# Side-chain substitutions in a minibinder against the SurA PpiC domain

The target is the PpiC domain of the chaperone SurA from Hahella chejuensis. Its binding site consists of a helical surface and the adjoining loops, which present a mixture of hydrophobic, polar and charged groups.

Target sequence: AEEYHLAHILIALPENPSDAQRKEAESKVEKIRSQLDQGVDFKQLAITYSDASTATQGGDLGWRKPDQVPSLFADVAPKLAPGQTSEPIRNSSGVHFVAMLE

The binder is a helical miniprotein of 86 residues.

Starting sequence: MSKLERLRRAAEKYLRAYLEAKSGEERRKYYEKIKEFELEFVELAKRSPKAELYKSLLGALANAYKNDPDDLEAARRVVERFEALN

Here is the predicted structure of the unmutated complex.
């Protein structure tokens, strides 16, 4: 289809994080990655770990046409199969995961 | 009072008790009750998006326990998000 149902997790970091902030963020990233490998539902992980405003709704971004996909995910999201989550994606806001829900 | 609201209030009470538990044994007991509440929301979730969100948050708490029963920061975030839906 021409639309993607996406969800998102943000582990927020300031642009110039301290070593402690960086270590804490990477610990959360590893907890997320480990639980994804164990089959834990992405939306449960967003509720637990995400700093984004969508966290309570499981990180749900809704259905997005290709030009409505956030630019950070534009190359990765179309390559995800339903149920698949991206590898960690890093930018100035922190560490992100994006998942194709269906 | 609706069935959804009765279940939500009861679940919230156990979520608070989970955070305030004084021992791992108490926390495990509250975790078990929280799993029971998650199951009670299954039928309501089929016809109520809000019930589906409550069910998901209870599942997230149960999963946080399974992953690390001592990570109360993770649990607190889930409980705060459950309370904020109201």
């Amino acid at each position: 289809a021409e639309e993607y149902h996406l969800a998102h997790i943000l582990i927020a970091l300031p642009e110039n994080p301290s070593d402690a902030q960086r270590k804490e963020a990477e610990s959360k990233v590893e907890k997320i990655r480990s639980q994804l490998d164990q089959g834990v539902d992405f939306k449960q992980l967003a509720i637990t770990y995400s700093d984004a405003s969508t966290a309570t709704q499981g990180g749900d971004l809704g259905w997005r046409k290709p030009d409505q996909v956030p630019s950070l995910f534009a190359d990765v999201a179309p390559k995800l199969a339903p149920g698949q989550t991206s590898e960690p994606i890093r930018n100035s806001s922190g560490v992100h995961f994006v998942a194709m829900l269906e | 009072m609706s069935k959804l609201e009765r279940l939500r209030r009861a679940a919230e009470k156990y979520l608070r008790a989970y955070l305030e538990a004084k021992s791992g044994e108490e926390r495990r007991k509250y975790y078990e009750k929280i799993k029971e509440f998650e199951l009670e929301f299954v039928e309501l979730a089929k016809r109520s998006p809000k019930a589906e969100l409550y069910k998901s948050l209870l599942g997230a708490l149960a999963n946080a326990y399974k992953n690390d029963p001592d990570d109360l920061e993770a649990a607190r975030r889930v409980v705060e998000r459950f309370e904020a839906l109201n």

The site includes a helical stretch of the target from K43 to Y49, further helical residues such as K28, K31, Q35 and Q38, and loop residues including V40, S50, D51, T56 and Q57. The binder faces it with helices 3 and 4 and the loop between them.

All complexes described here are modeled, and the binding outcomes drawn from them are predictions, not measurements. Each variant is made from, and compared with, the best design so far, called the reference. The starting design is the first reference.

## R77E and R81D

Two arginines on binder helix 4 become acidic residues. R77 hydrogen-bonds to the backbone of target Y49 and S50, rests against Y49 and forms a salt bridge with D51, although it also lies near the positively charged K28. Binder R81 hydrogen-bonds to the backbone of target I47 and S50.

The predicted effect of this variant is to reduce binding greatly, and the reference is kept. The model cannot place the binder reliably, so the new contacts are unknown. Carboxylates cannot donate hydrogen bonds to backbone carbonyls as arginine does, and E77 may repel target D51, but the effects of the two substitutions cannot be separated.

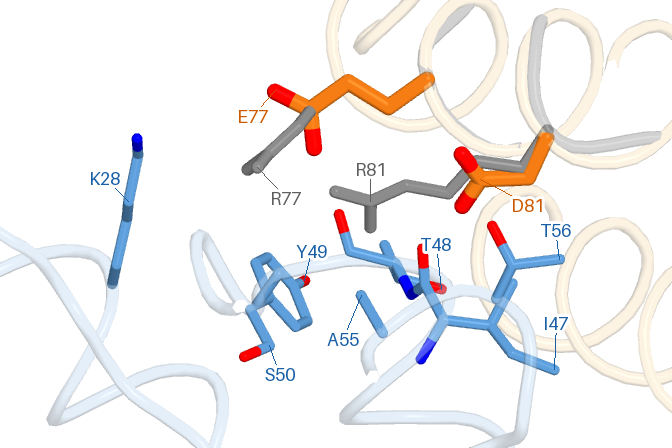
R77E and R81D are overlaid on the reference pose, with old side chains in gray, new ones in orange and target residues, including I47, Y49 and S50, in blue. Each close-up shows one of several predicted models, with close polar atoms joined by dashes; a bond that most other predictions lack is treated as absent in the text.

## A64V

A64, on binder helix 3, has no consistent contact with the target. Valine enlarges it by two methyl groups.

The model suggests that A64V leaves affinity higher than before. V64 just reaches target T48 and may fill a little space at the interface, although so light a contact is only a partial explanation. The variant becomes the reference. In its complex, binder R77 also bonds to the backbone of target T48, and binder L57 touches target T56.

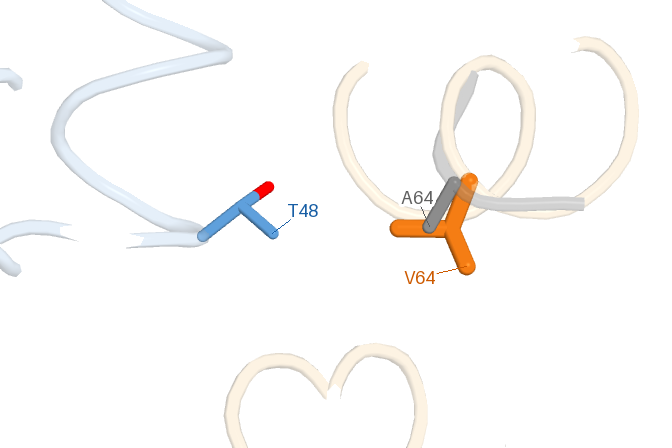
A64V is shown beside target T48.

## R81K

Lysine replaces binder R81, which bonds to the backbone of target I47 and S50. The positive charge is preserved.

Predicted binding by this variant trails that of the reference, so arginine stays. K81 lies against target I47 and bonds to its backbone, but the bond to S50 disappears, as does the contact of binder L57 with target T56. A single amino group probably cannot span the backbone sites that the broader guanidinium group reaches.

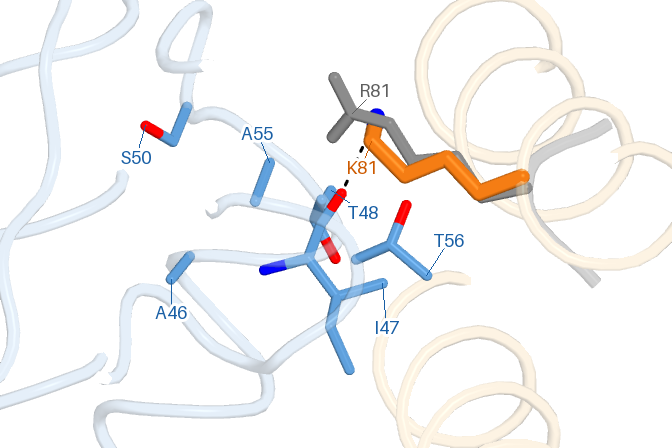
R81K is shown with target residues including I47, S50 and T56.

## R77K and R81K

Both binder arginines now become lysine. In the reference they share the target backbone from I47 to S50, and R77 also pairs with target D51.

The double substitution is computed to be highly unfavorable for binding and is not kept. No dependable arrangement of the complex emerges. Because the loss exceeds that from R81K alone, R77K appears to add its own cost, which suggests that positive charge is not sufficient at either position.

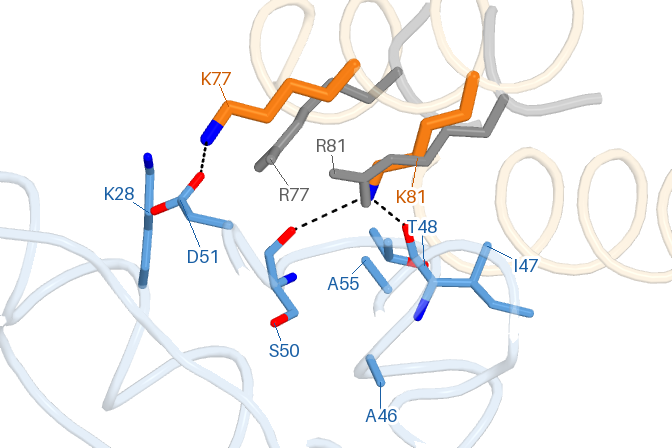
R77K and R81K appear with target K28, I47, S50, D51 and their neighbors.

## R77Q

Binder R77 alone changes, to the neutral, shorter glutamine. The arginine engages target D51 and the backbone of T48, Y49 and S50.

Between R77Q and the reference, the predicted advantage goes to the reference by a wide margin. The variant's position on the target is uncertain. Glutamine can donate hydrogen bonds, but it cannot form a salt bridge and probably lacks the reach to serve the same backbone groups. R77 is retained.

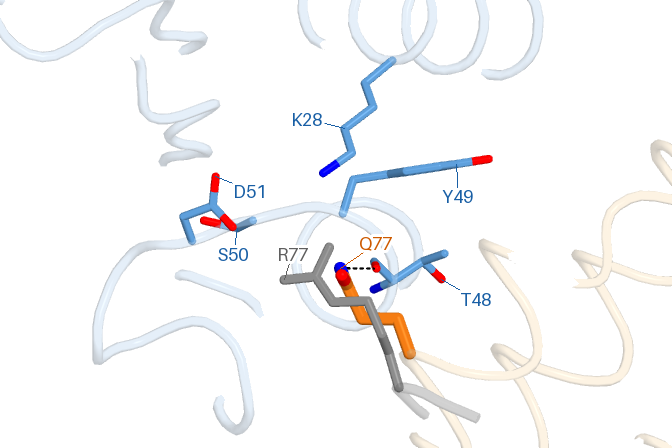
R77Q is shown with target K28, T48, Y49, S50 and D51.

## N63F

N63, on binder helix 3, hydrogen-bonds to target Q35 and sits against V40. Phenylalanine replaces its small amide with an aromatic ring.

Following N63F, the binder is expected to hold the target much less tightly, and the substitution is dropped. The model settles on no clear binding geometry. The ring cannot supply the hydrogen bond and may be too bulky for the space beside target V40.

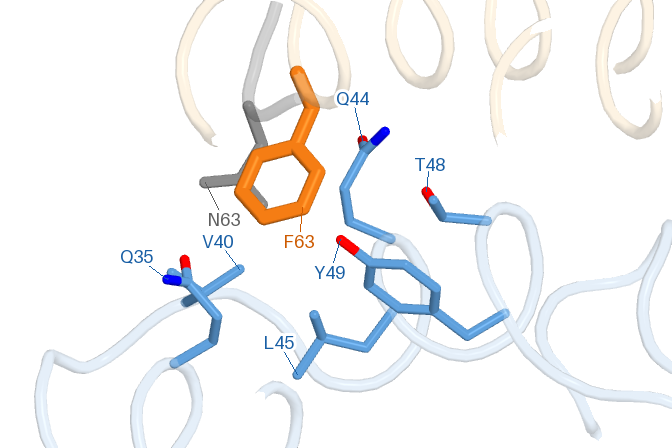
N63F appears among target residues including Q35, V40 and L45.

## L53S

L53, on binder helix 3, leans against Q57 in the target loop. Serine is considerably smaller and more polar.

The modeled effect of L53S is to reduce binding, so leucine stays. S53 makes no lasting target contact, and binder L57 and L85 both lose touch with target T56. These leucines seem to work as a group, so that shortening one loosens the packing of the others against the loop.

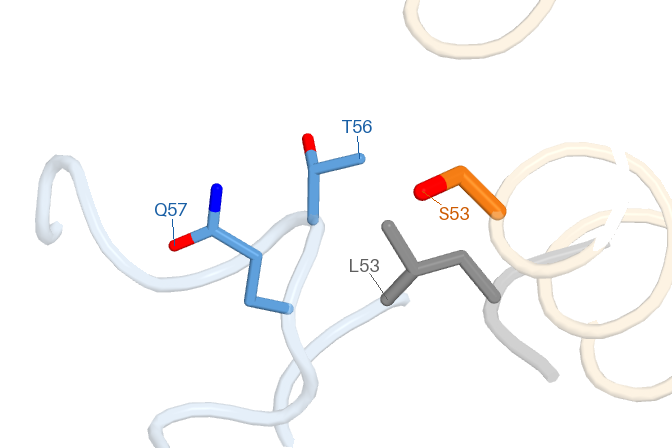
L53S is shown beside target T56 and Q57.

## A60N and R81F

Binder A60, on helix 3, fits against target Q44 and I47 and here becomes asparagine. Binder R81, bonded to the backbone of target I47 and S50, becomes phenylalanine.

The model suggests that this pair leaves affinity far lower than before, and neither is kept. N60 hydrogen-bonds to target T48 and the backbone of Q44, while F81 lies against target I47 and T56 without the arginine's bonds. Binder D68 and E73 gain salt bridges to target K31 and K28, respectively, and binder A74 meets target Y49. However, binder L53 and L57 lose their contacts with target Q57 and T56, and binder N63 loses its bond to target Q35. The binder may have shifted, with the new interactions failing to repay those lost. Neither substitution can be blamed alone.

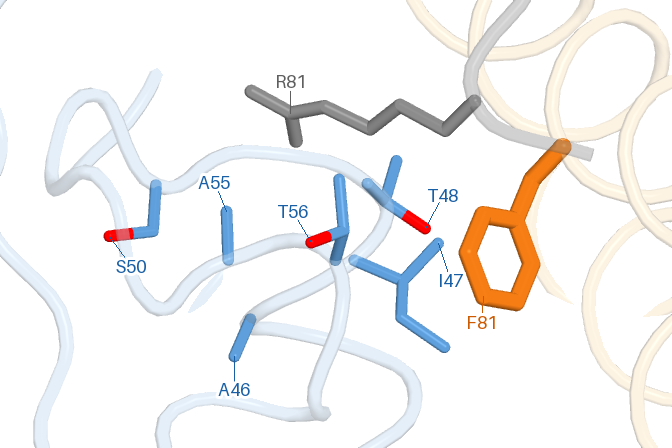
The R81F substitution of this pair is shown with target residues including I47, S50 and T56.

## G59T

G59, on binder helix 3, only grazes target Q44. Threonine introduces a branched side chain.

Computed binding by G59T falls behind that of the reference, and glycine remains. T59 presses against target Q44, while binder A60 trades its packing with that residue for a backbone hydrogen bond. Binder L53 and L57 lose their contacts with target Q57 and T56. The added bulk plausibly nudges helix 3 away from the target loop.

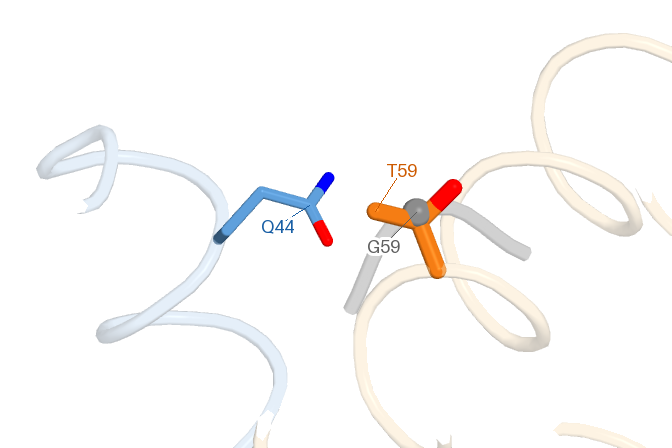
G59T is shown next to target Q44.

## R81V

Valine, which is short and hydrophobic, replaces binder R81 at its contact with the backbone of target I47 and S50.

R81V is predicted to be strongly unfavorable for binding and is set aside. The modeled complex is too uncertain to yield contacts. Valine has no side-chain hydrogen-bond donor, and its larger penalty compared with lysine fits a need for a long donor here.

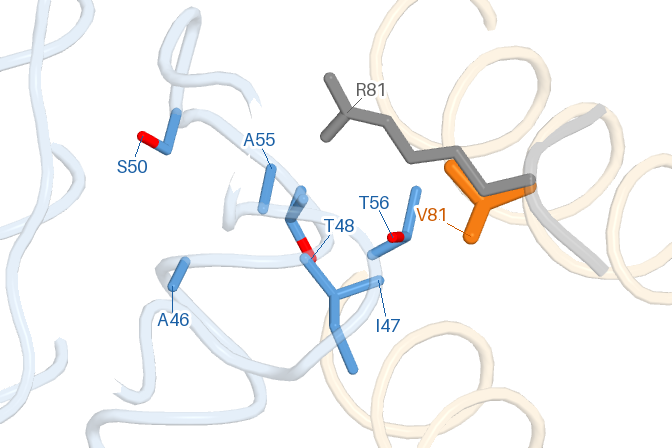
R81V appears with target I47, S50, T56 and nearby residues.

## D71S

D71, in the loop between binder helices 3 and 4, forms a salt bridge with target K31. Serine removes the charge.

In predicted binding, the reference has a large advantage over D71S, so aspartate stays. The variant has no well-defined placement on the target. Loss of the salt bridge is one possible cause, though the aspartate may also help to shape the binder's own loop.

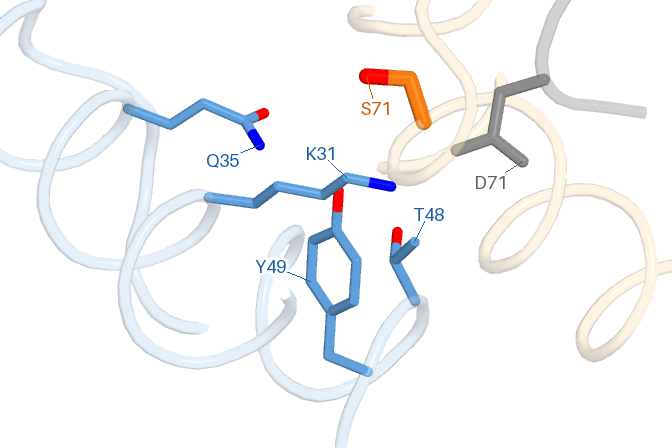
D71S is overlaid on the reference pose near target K31, Q35, T48 and Y49.

## N67I and R81K

Binder N67, which rests against target Q35 from helix 3, becomes isoleucine. Lysine again replaces binder R81, the partner of the target backbone at I47 and S50.

With both substitutions, the binder is expected to bind much less tightly, and the reference stands. No trustworthy complex is obtained. R81K alone costs less, so N67I probably contributes, perhaps because a branched hydrocarbon is a poor match for the polar surroundings of target Q35.

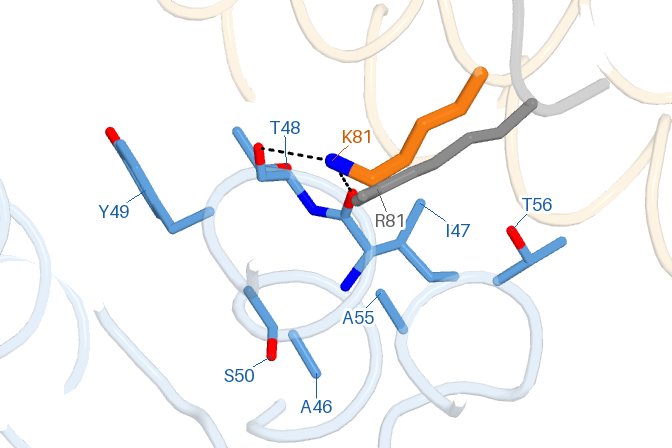
The R81K substitution of this pair is shown with target residues including I47, Y49 and S50.

## N63W and V78H

Tryptophan replaces binder N63, which contacts target Q35 and V40. Histidine replaces V78 of binder helix 4, which sits against target I47 and T48.

This variant sharply reduces predicted binding and is not carried forward. Its orientation on the target is unresolved. Tryptophan may crowd the site, as proposed for phenylalanine, and histidine puts a larger, polar ring into a hydrophobic contact. Either or both could be responsible.

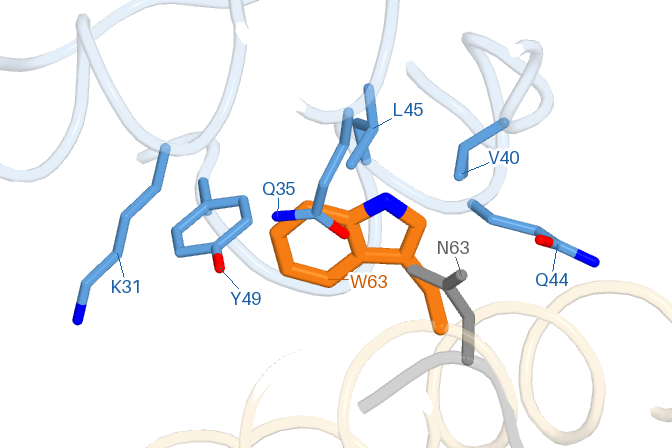
The N63W substitution of this pair is overlaid on the reference pose near target residues including Q35, V40 and Y49.

## S56T

Binder S56, on helix 3, makes only glancing contact with target I47. Threonine keeps the hydroxyl and adds a methyl group.

According to the model, S56T raises affinity. The new threonine nestles against target K43 and I47. Binder R81 gains a bond to the backbone of target A46 and a contact with target T56, which binder L57 no longer touches. The methyl group probably improves the fit around target I47. This variant, carrying A64V and S56T, becomes the reference.

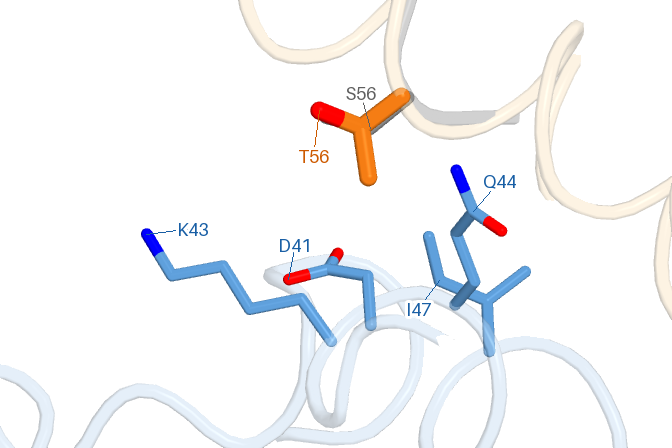
S56T is shown with target D41, K43, Q44 and I47.

## L39K and N67Q

Binder L39, on helix 2, has no regular target contact and becomes lysine. Binder N67, adjoining target Q35, is lengthened to glutamine.

Predicted binding by this variant surpasses that of the reference. Q67 maintains the contact with target Q35 and adds a hydrogen bond to Q38, while K39 remains out of steady contact. The longer amide offers a plausible explanation, but an indirect effect of the lysine cannot be excluded. Both substitutions pass into the new reference.

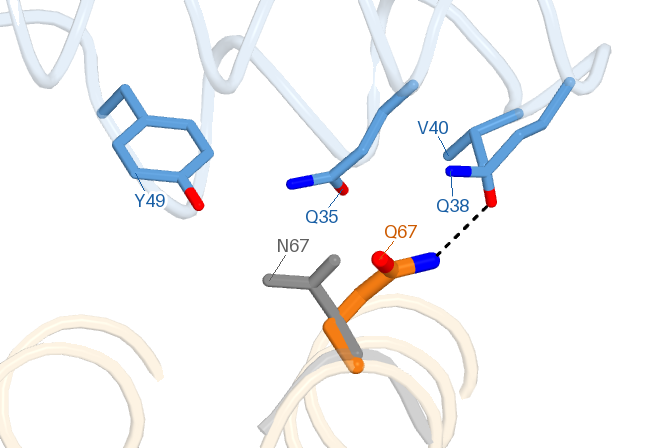
The N67Q substitution of this pair is shown with target Q35, Q38, V40 and Y49.

## A60G

Glycine removes the methyl group with which binder A60 meets target Q44 and I47.

A60G is modeled as very unfavorable for binding, and alanine is retained. G60 only brushes target Q44, I47 and T48. The substitution probably leaves a gap in a closely fitted region, and the flexibility of glycine may also destabilize helix 3.

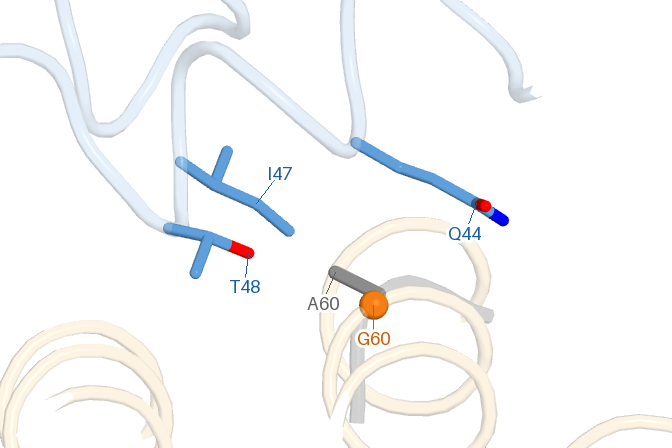
A60G appears opposite target Q44, I47 and T48.

## V64L

Binder V64, in light contact with target T48, becomes the larger leucine.

In predicted binding, V64L and the reference are roughly tied, so valine stays. L64 sits more fully against target T48, and binder D68 gains a salt bridge to target K31, but binder R77 loses its bonds to the backbone of target T48 and Y49. These gains and losses may cancel.

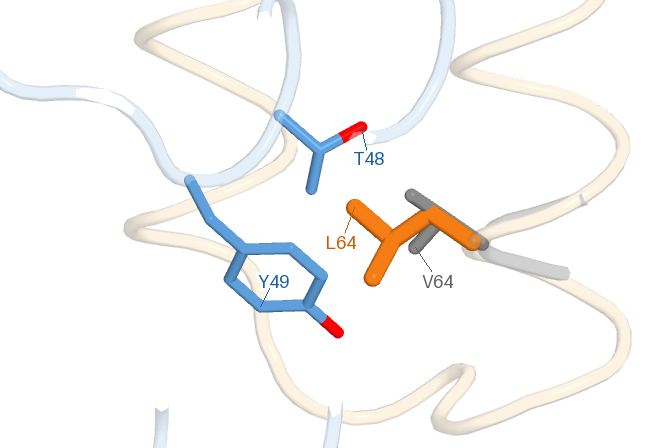
V64L is shown beside target T48 and Y49.

## The final design: L39K, S56T, A64V and N67Q

The best design of the series is the reference carrying these four substitutions.

Final sequence: MSKLERLRRAAEKYLRAYLEAKSGEERRKYYEKIKEFEKEFVELAKRSPKAELYKTLLGALANVYKQDPDDLEAARRVVERFEALN

It is predicted to bind far better than the starting design, and its interface is modeled with confidence.

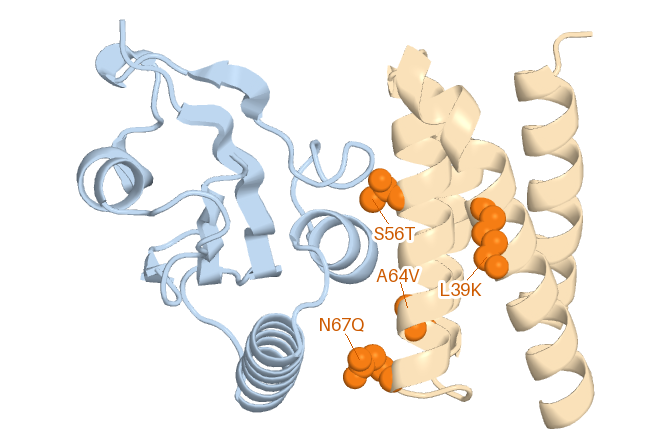
The whole final complex is shown with the target in pale blue, the binder in pale orange and the side chains changed by L39K, S56T, A64V and N67Q as orange spheres.

## What this target wants from a binder

On helix 4, the predictions favor arginine at binder positions 77 and 81. Together these side chains hydrogen-bond to the target backbone from I47 to S50, and R77 pairs with target D51. Even lysine is an inadequate replacement.

Around target Q44, I47 and T48, side-chain size matters. The favored binder residues are threonine at 56, glycine at 59, alanine at 60 and valine or leucine at 64. Binder L57 and V78 also cover target I47, although neither is varied alone, while binder L53 and L85 provide hydrophobic contact with the target loop.

Toward target Q35 and Q38, the predictions favor amides: asparagine at binder position 63 and glutamine at 67, the latter assessed only alongside L39K. Aspartate is preferred to serine at 71, even though its salt bridge is not among the final design's contacts.

The changes to avoid, on these predictions, are replacing either arginine, placing an aromatic ring at 63, adding bulk at 59 and trimming the side chains at 53 or 60.